Engineer: The target is a DUF4194 domain-containing protein from Salinispira pacifica.

Target sequence: MSIMDETNSELSDVLITLLKGTWILRHGDQKQQRLWAILKKRLKAVSNHLELLRLKLIVDEVEGFAHLRGMDIEEGGEGPRLTMRTQLPYRVSYLLVMLRKMLDEYDASDGSHRCVVSTEVIFDRIRLANKDGTNKARMKDEFSADLKKVKDMGFISPIPGDKERVEISRVIKAYVDAALVSSMAEQLEIYAEYANKRYGDSEGAPSE

Starting minibinder: RPYVYFEQRRRSSGGSSRTEVVMSIIFDVEAEDAPDLARRLAKTALPGLITIIRIYDADGNLVRERIIR

This is the structural model for those sequences.
Amino acid sequence: MSIMDETNSELSDVLITLLKGTWILRHGDQKQQRLWAILKKRLKAVSNHLELLRLKLIVDEVEGFAHLRGMDIEEGGEGPRLTMRTQLPYRVSYLLVMLRKMLDEYDASDGSHRCVVSTEVIFDRIRLANKDGTNKARMKDEFSADLKKVKDMGFISPIPGDKERVEISRVIKAYVDAALVSSMAEQLEIYAEYANKRYGDSEGAPSE
Amino acid sequence: RPYVYFEQRRRSSGGSSRTEVVMSIIFDVEAEDAPDLARRLAKTALPGLITIIRIYDADGNLVRERIIR
């Protein structure tokens, strides 16, 4: 394999990983660390390629992650776009805001360690924040599904040998900005109030 | 199913007029309730951010869009 082919292969590895929606983590496993090194070496090439696809590369050196966001055309602009973020259901978004708040609380107390939390604690927070007039077993099933989706997106990680706890990934800070946490919580609470009033005591609430 | 789409954007640094999506949420809603929900969400728009609120019907057609700058 020529030097040119190897260089193109490395660039492809990074681009494909990002386009699949996977985060590149500076302190991840060996594969992630290799991808991070390639990204740093080829940063301009990666960014230029993604710009053609109307995508913006976000690299946070402090938190140690890289990911993609959509690059929107100015108001009145046109052209097809790749959607790198699926539209998130209310419950998943609510879970993400809650997890961000838990990460902030953890950082305020220590800030130097991995944020590991009990899934039961997460569930209890969601249950207390929502009206619990619905079937608790149904709430738990919905929570399990939402938690799996958040895990698949990379915002939480399982802990080997521990089925009761998860790590909250620092990448959640890219989704839930510190300056926006309160307003996002307000928007979600407005919907919670609506949903409770409309569906709280009737047949099941609408699924996703 | 009908829904309200809520999105916030901020301007990118570097003097460009480009914007970046910072959050987007879908709120499933009954069609008759969508305008009131959208109105309540619009009141949460923050100065300095661009807020986009769209109402979609059950077929996925855009019914109404509001942009708050």

Analyst: Every structure and effect on binding here is computed, not measured.

Engineer: Briefly: binder changes Val21 to Arg, Ile26 to Val and Ile67 to His, and binding?

Analyst: They are predicted to impair it, so the starting design stays our reference. Val26 loses isoleucine's packing against target Gln87 and its backbone hydrogen bonds with Leu88 and Tyr90. Arg21 only grazes the target, and position 67 has no lasting contact either way.

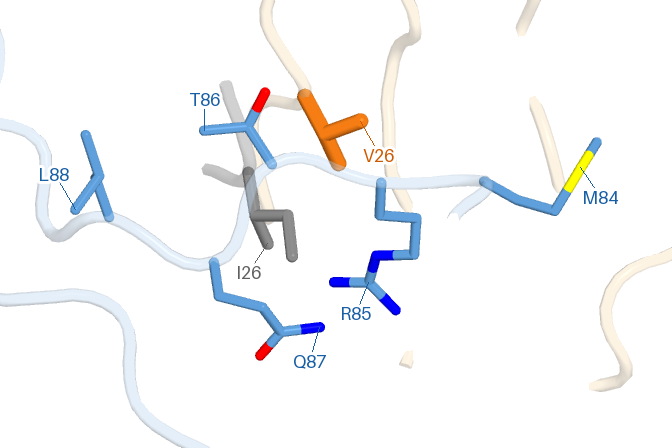
Ile26 to Val beside target Met84 through Leu88, with the old side chain gray, the new orange and the target blue. Here and below, any dashes link polar atoms that lie close in one sampled model; the text counts only contacts that most of the models share.

Engineer: Can I order Glu20 to Lys, Ser24 to Met and Ile67 to Val without worrying about losing binding?

Analyst: No, predicted binding drops. Reversing the charge at 20 removes salt bridges to target Lys56 and Arg69, a plausible cause. The binder also shifts, with Met24 gaining a backbone hydrogen bond to target Tyr175.

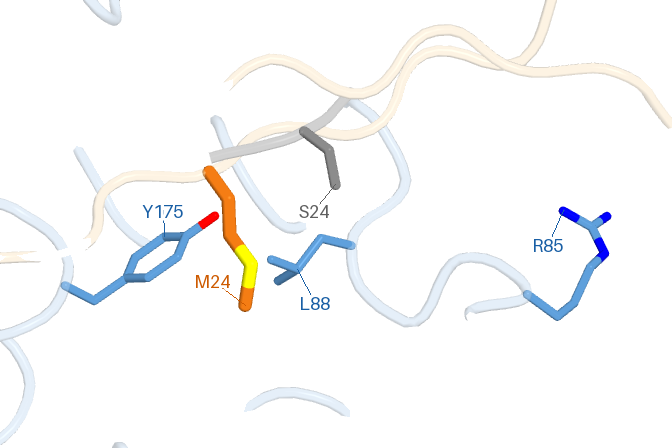
Ser24 to Met near target Arg85, Leu88 and Tyr175.

Engineer: Is it true that Tyr5 to Phe, Val22 to Ile and Phe27 to Val would leave binding unaffected?

Analyst: No, predicted binding falls sharply, and the binder cannot be placed reliably. Valine may be too small to replace the ring against target Tyr90 and Tyr191, though that change isn't isolated.

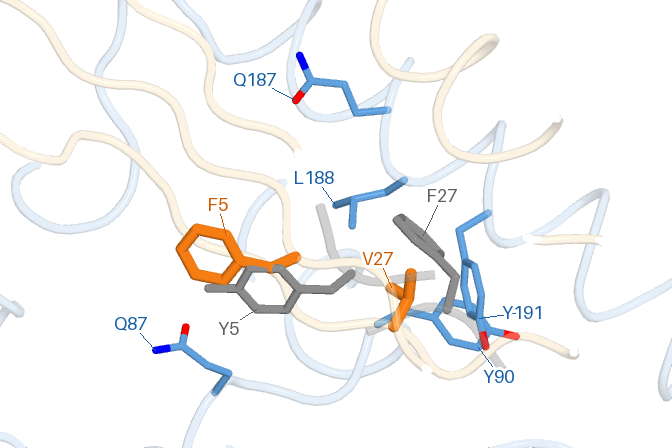
Phe27 to Val and Tyr5 to Phe, with target Gln87, Tyr90 and Tyr191.

Engineer: With Ile26 to Arg and Val29 to Ile, would binding suffer?

Analyst: No, it is expected to hold steady, and the reference stays. Arg26 still lies against target Gln87, though without the backbone bonds, and Ile29 still meets target Tyr194. Arginine's long hydrocarbon stem may stand in for isoleucine.

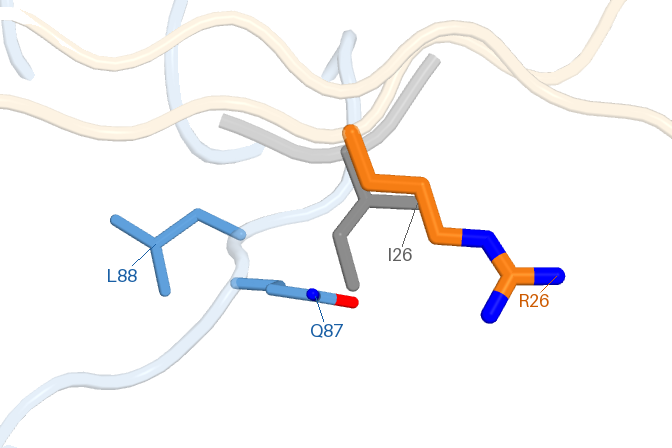
Ile26 to Arg beside target Gln87 and Leu88.

Engineer: I'm planning Tyr5 to Leu, Thr19 to Ile and Ser24 to Ala. What happens to binding?

Analyst: Predicted binding increases, making this the new reference. The binder shifts, and its Val22 and Ala24 pair backbone to backbone with the target strand at Thr86 and Leu88. Where Thr19 only brushed the target, Ile19 reaches its Leu55, Arg69, Leu82 and Met84. Leu5 keeps contact with target Gln87. No single change can take the credit.

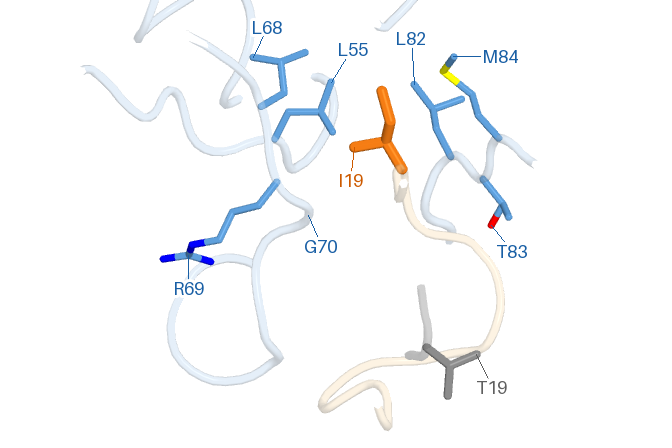
Thr19 to Ile near target Leu55, Arg69, Leu82 and Met84, with the old binder overlaid on the new pose.

Engineer: Briefly: Ser17 to Tyr plus Val29 to Ile, and binding?

Analyst: Predicted binding is badly impaired, with no dependable complex. Ile29 was tolerated earlier, so suspicion falls on the bulky tyrosine, replacing a loop serine that just skimmed target Arg81.

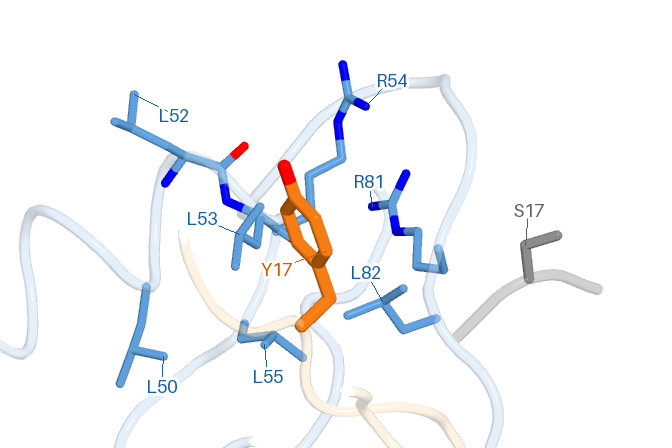
Ser17 to Tyr, overlaid on the reference pose near target Leu55, Arg81 and Leu82.

Engineer: Can I safely order Gln8 to Asn, Met23 to Phe and Ile25 to Glu?

Analyst: No, expect a large drop in binding. The shorter Asn8 loses the hydrogen bond to target Ser183. As the binder shifts, Phe23 trades target Leu88 and Tyr175 for Val97 and Met184. Glu25 gives up packing against target Ser93 and Leu188, where a charge is probably unwelcome.

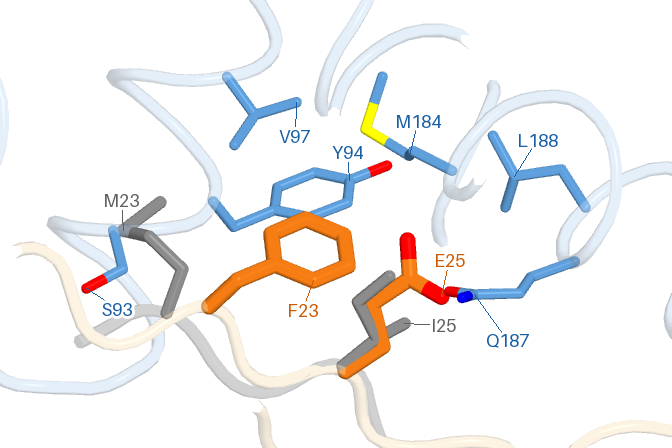
Met23 to Phe and Ile25 to Glu near target Val97, Met184 and Leu188, with the old binder overlaid on the new pose.

Engineer: Would Gln8 to His, Phe27 to His and Asp28 to Asn leave binding unaffected?

Analyst: No, modelled binding drops steeply, leaving no trustworthy structure. Gln8's bond to target Ser183 and Phe27's packing against target Tyr90, Gln187 and Tyr191 are possible casualties.

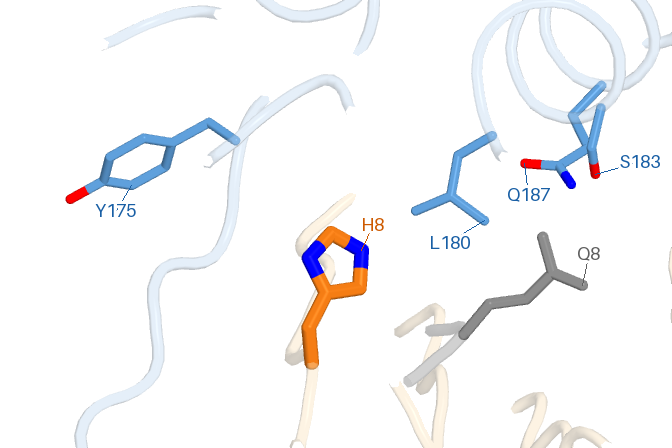
Gln8 to His, overlaid on the reference pose near target Leu180, Ser183 and Gln187.

Engineer: If I made Leu5 to Ile, Arg18 to Gly and Glu30 to Arg, would binding suffer?

Analyst: Yes, predicted binding suffers. Glu30 lay against target Arg198 and hydrogen-bonded to its Tyr194 and Tyr199. Arg30 loses those contacts and sits near target Lys197, suggesting repulsion. The binder shifts, and Ile5 loosens from target Gln87.

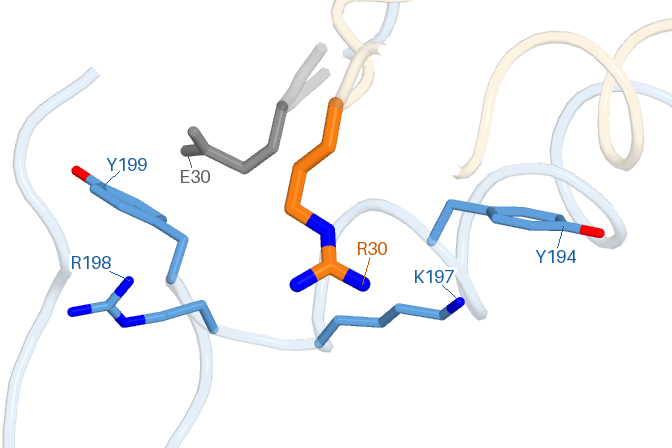
Glu30 to Arg near target Tyr194, Lys197, Arg198 and Tyr199.

Engineer: I'm planning Arg18 to Glu, Ile19 to Tyr and Val22 to Phe. What happens?

Analyst: Predicted binding stays put, as does the reference. Tyr19 loses isoleucine's hydrophobic contacts, and Phe22 exchanges target Arg85 and the Thr86 backbone bond for Leu180. The contacts don't explain why this costs so little.

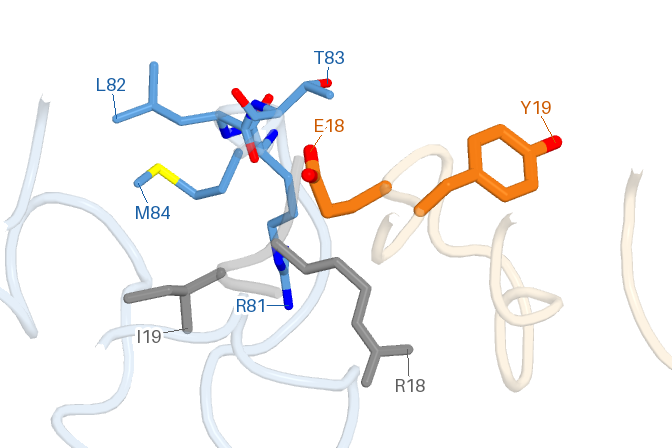
Ile19 to Tyr and Arg18 to Glu near target Arg81 through Met84, with the old binder overlaid on the new pose.

Engineer: Briefly: Ala24 to Val plus Asp28 to Asn, and binding?

Analyst: Predicted binding improves, and both enter the reference. Val24 keeps the strand pairing and extends its packing from target Gln87 to Arg85 and Thr86; branched valine generally suits strands. Asn28 retains the backbone bond to target Tyr191 and adds contact with Pro206. Either change could be responsible.

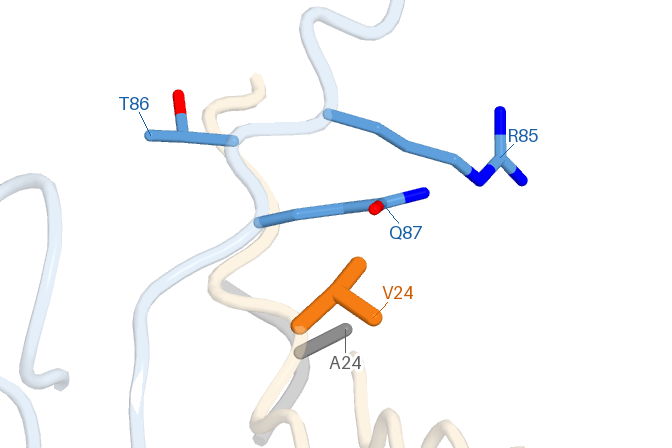
Ala24 to Val beside target Arg85, Thr86 and Gln87.

Engineer: Can I order Arg18 to Ser and Val24 to Thr without losing binding?

Analyst: No, binding is predicted to drop. Thr24 keeps the backbone bonds but loses packing against target Arg85 and Thr86, perhaps because a hydroxyl replaces a methyl. Ser18 also loses arginine's contact with target Lys173.

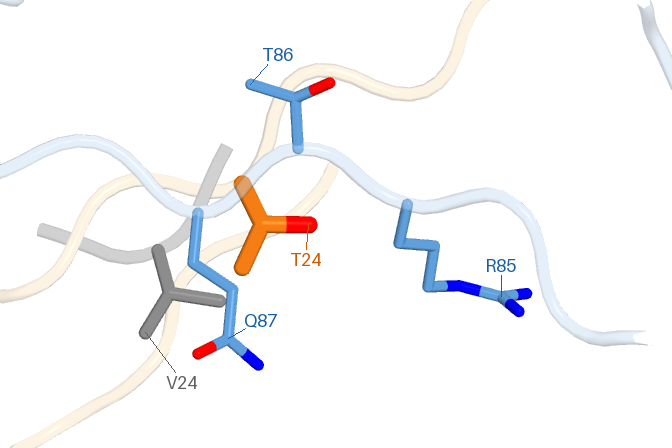
Val24 to Thr beside target Arg85, Thr86 and Gln87.

Engineer: Is it true that Glu7 to Arg and Arg10 to Gln would make no difference?

Analyst: No, computed binding is far weaker, and the binder's placement is uncertain. Glu7 formed a salt bridge with target Arg85, and Arg10 with target Asp177. Reversing one charge and removing the other presumably breaks both.

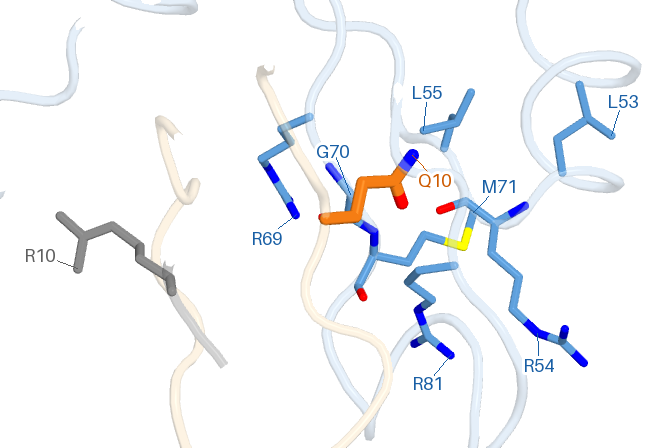
Arg10 to Gln, overlaid on the reference pose near target Arg54, Arg69 and Arg81.

Engineer: Would binding suffer with Gln8 to Val, Ile26 to Leu and Asp33 to Phe?

Analyst: Yes, heavily in the prediction, and the binder shifts. Val8 loses the hydrogen bonds to target Ser183 and Gln187. Leu26 keeps its backbone bonds but sheds packing along target Gln87 through Pro89. Phe33 lies against target Tyr194 and Lys197, but lacks aspartate's hydrogen bond to Tyr194 and salt bridge to Arg198.

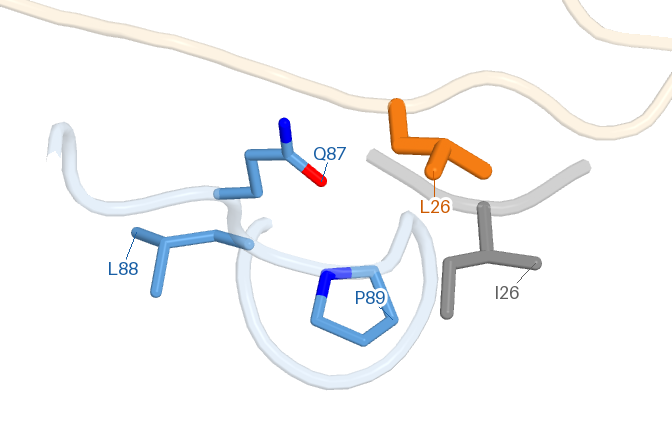
Ile26 to Leu beside target Gln87, Leu88 and Pro89.

Engineer: I'm planning Phe6 to Lys, Val29 to Ala and Leu37 to Tyr. What happens to binding?

Analyst: Predicted binding decreases greatly, with no reliable arrangement to inspect. The original side chains rested against target Gln187, Tyr194 and Tyr191 respectively. Added charge, lost packing or extra bulk might each disturb that fit.

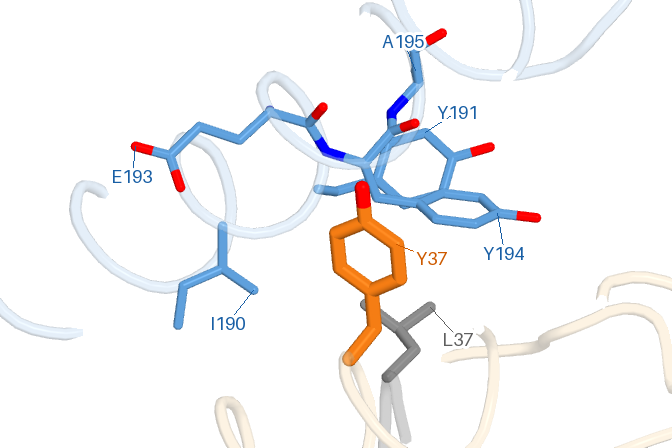
Leu37 to Tyr, overlaid on the reference pose near target Ile190, Tyr191 and Tyr194.

Engineer: Briefly: Glu20 to Leu, Val21 to Phe and Arg40 to Met, and binding?

Analyst: Predicted binding improves, and all three join the reference. Leu20 gives up glutamate's hydrogen bond to target Thr83 but nestles among its Leu55, Leu68, Leu82 and Met84. Phe21 keeps valine's contacts with target Ala174 and Tyr175 and also reaches its Leu19, Lys20, Gly21 and Met84. Met40 loosens from target Ile190, so hydrophobic burial at 20 and 21 is the likelier explanation.

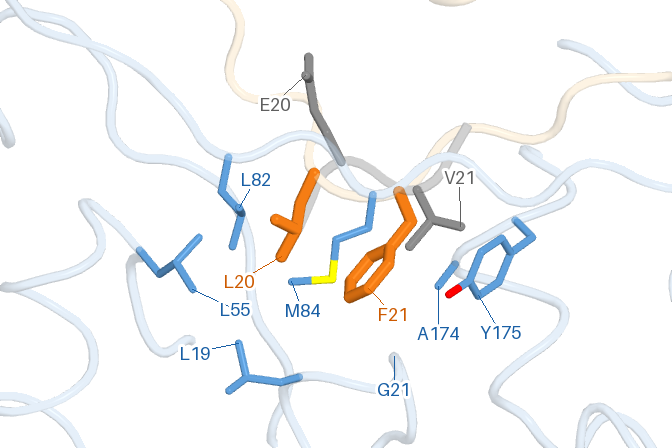
Glu20 to Leu and Val21 to Phe among target Leu19, Leu55, Leu82, Met84 and Tyr175.

Engineer: Can I order Ser17 to Trp, Met23 to Tyr and Met40 to Trp without worry?

Analyst: No, predicted binding plunges, and no credible complex emerges. Met23 fitted against target Leu88, Ser93 and Met184, where a rigid ring may fit poorly, though either tryptophan could also interfere.

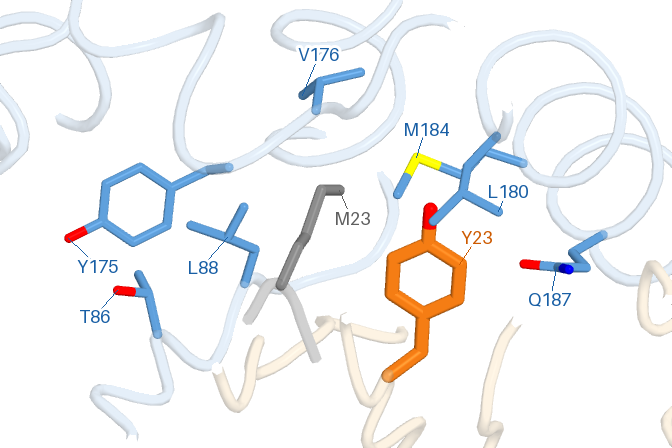
Met23 to Tyr, overlaid on the reference pose near target Leu88, Tyr175 and Met184.

Engineer: Would Leu20 to Met and Glu32 to Tyr leave binding unaffected?

Analyst: No, modelled binding drops. Met20 occupies much the same pocket, trading target Leu82 for Leu19. Tyr32 loses the salt bridge to target Arg198 and finds no replacement, which may matter more.

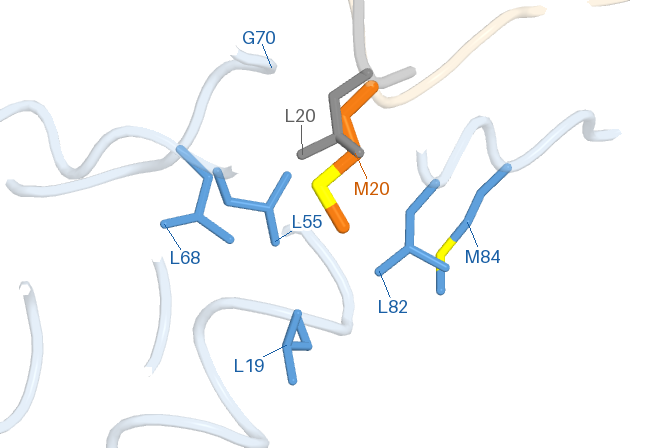
Leu20 to Met among target Leu19, Leu55, Leu68, Leu82 and Met84.

Engineer: Which design comes out best?

Analyst: The reference from step 16, predicted to bind far better than the start, with a confidently modelled interface. It carries Leu5, Ile19, Leu20, Phe21, Val24, Asn28 and Met40.

Its sequence: RPYVLFEQRRRSSGGSSRILFVMVIIFNVEAEDAPDLARMLAKTALPGLITIIRIYDADGNLVRERIIR

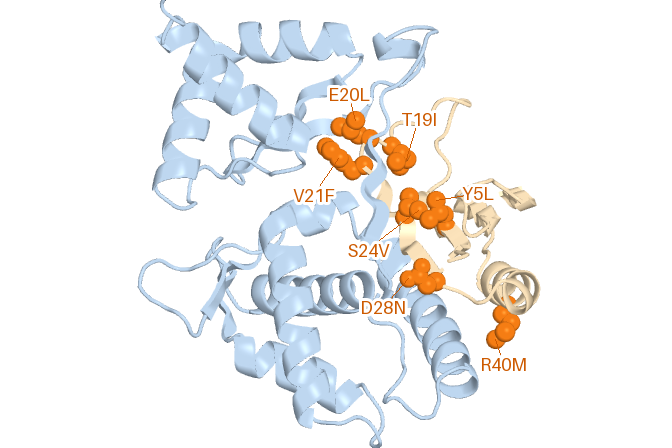
The whole complex, with the target pale blue, the binder pale orange and side chains that differ from the start as orange spheres.

Engineer: So what does this target want from a binder?

Analyst: The predictions favor binder residues 20 to 26 pairing their backbone with target Met84 through Tyr90. They favor an aliphatic side chain at 20 for the leucine-rich pocket, phenylalanine at 21 and 27, flexible methionine at 23, and branched hydrophobics at 24 to 26, although arginine is tolerated at 26.

Around that core, they favor binder Glu7 opposite target Arg85, Arg10 opposite target Asp177, Gln8 reaching target Ser183 and Gln187, and acidic residues at 30, 32 and 33 near target Arg198.

Since the changes come in groups, these preferences are inferences. They argue against bulky rings at binder positions 17 and 23, polar replacements at 24 and 25, smaller side chains at 27, and reversing or removing those complementary charges.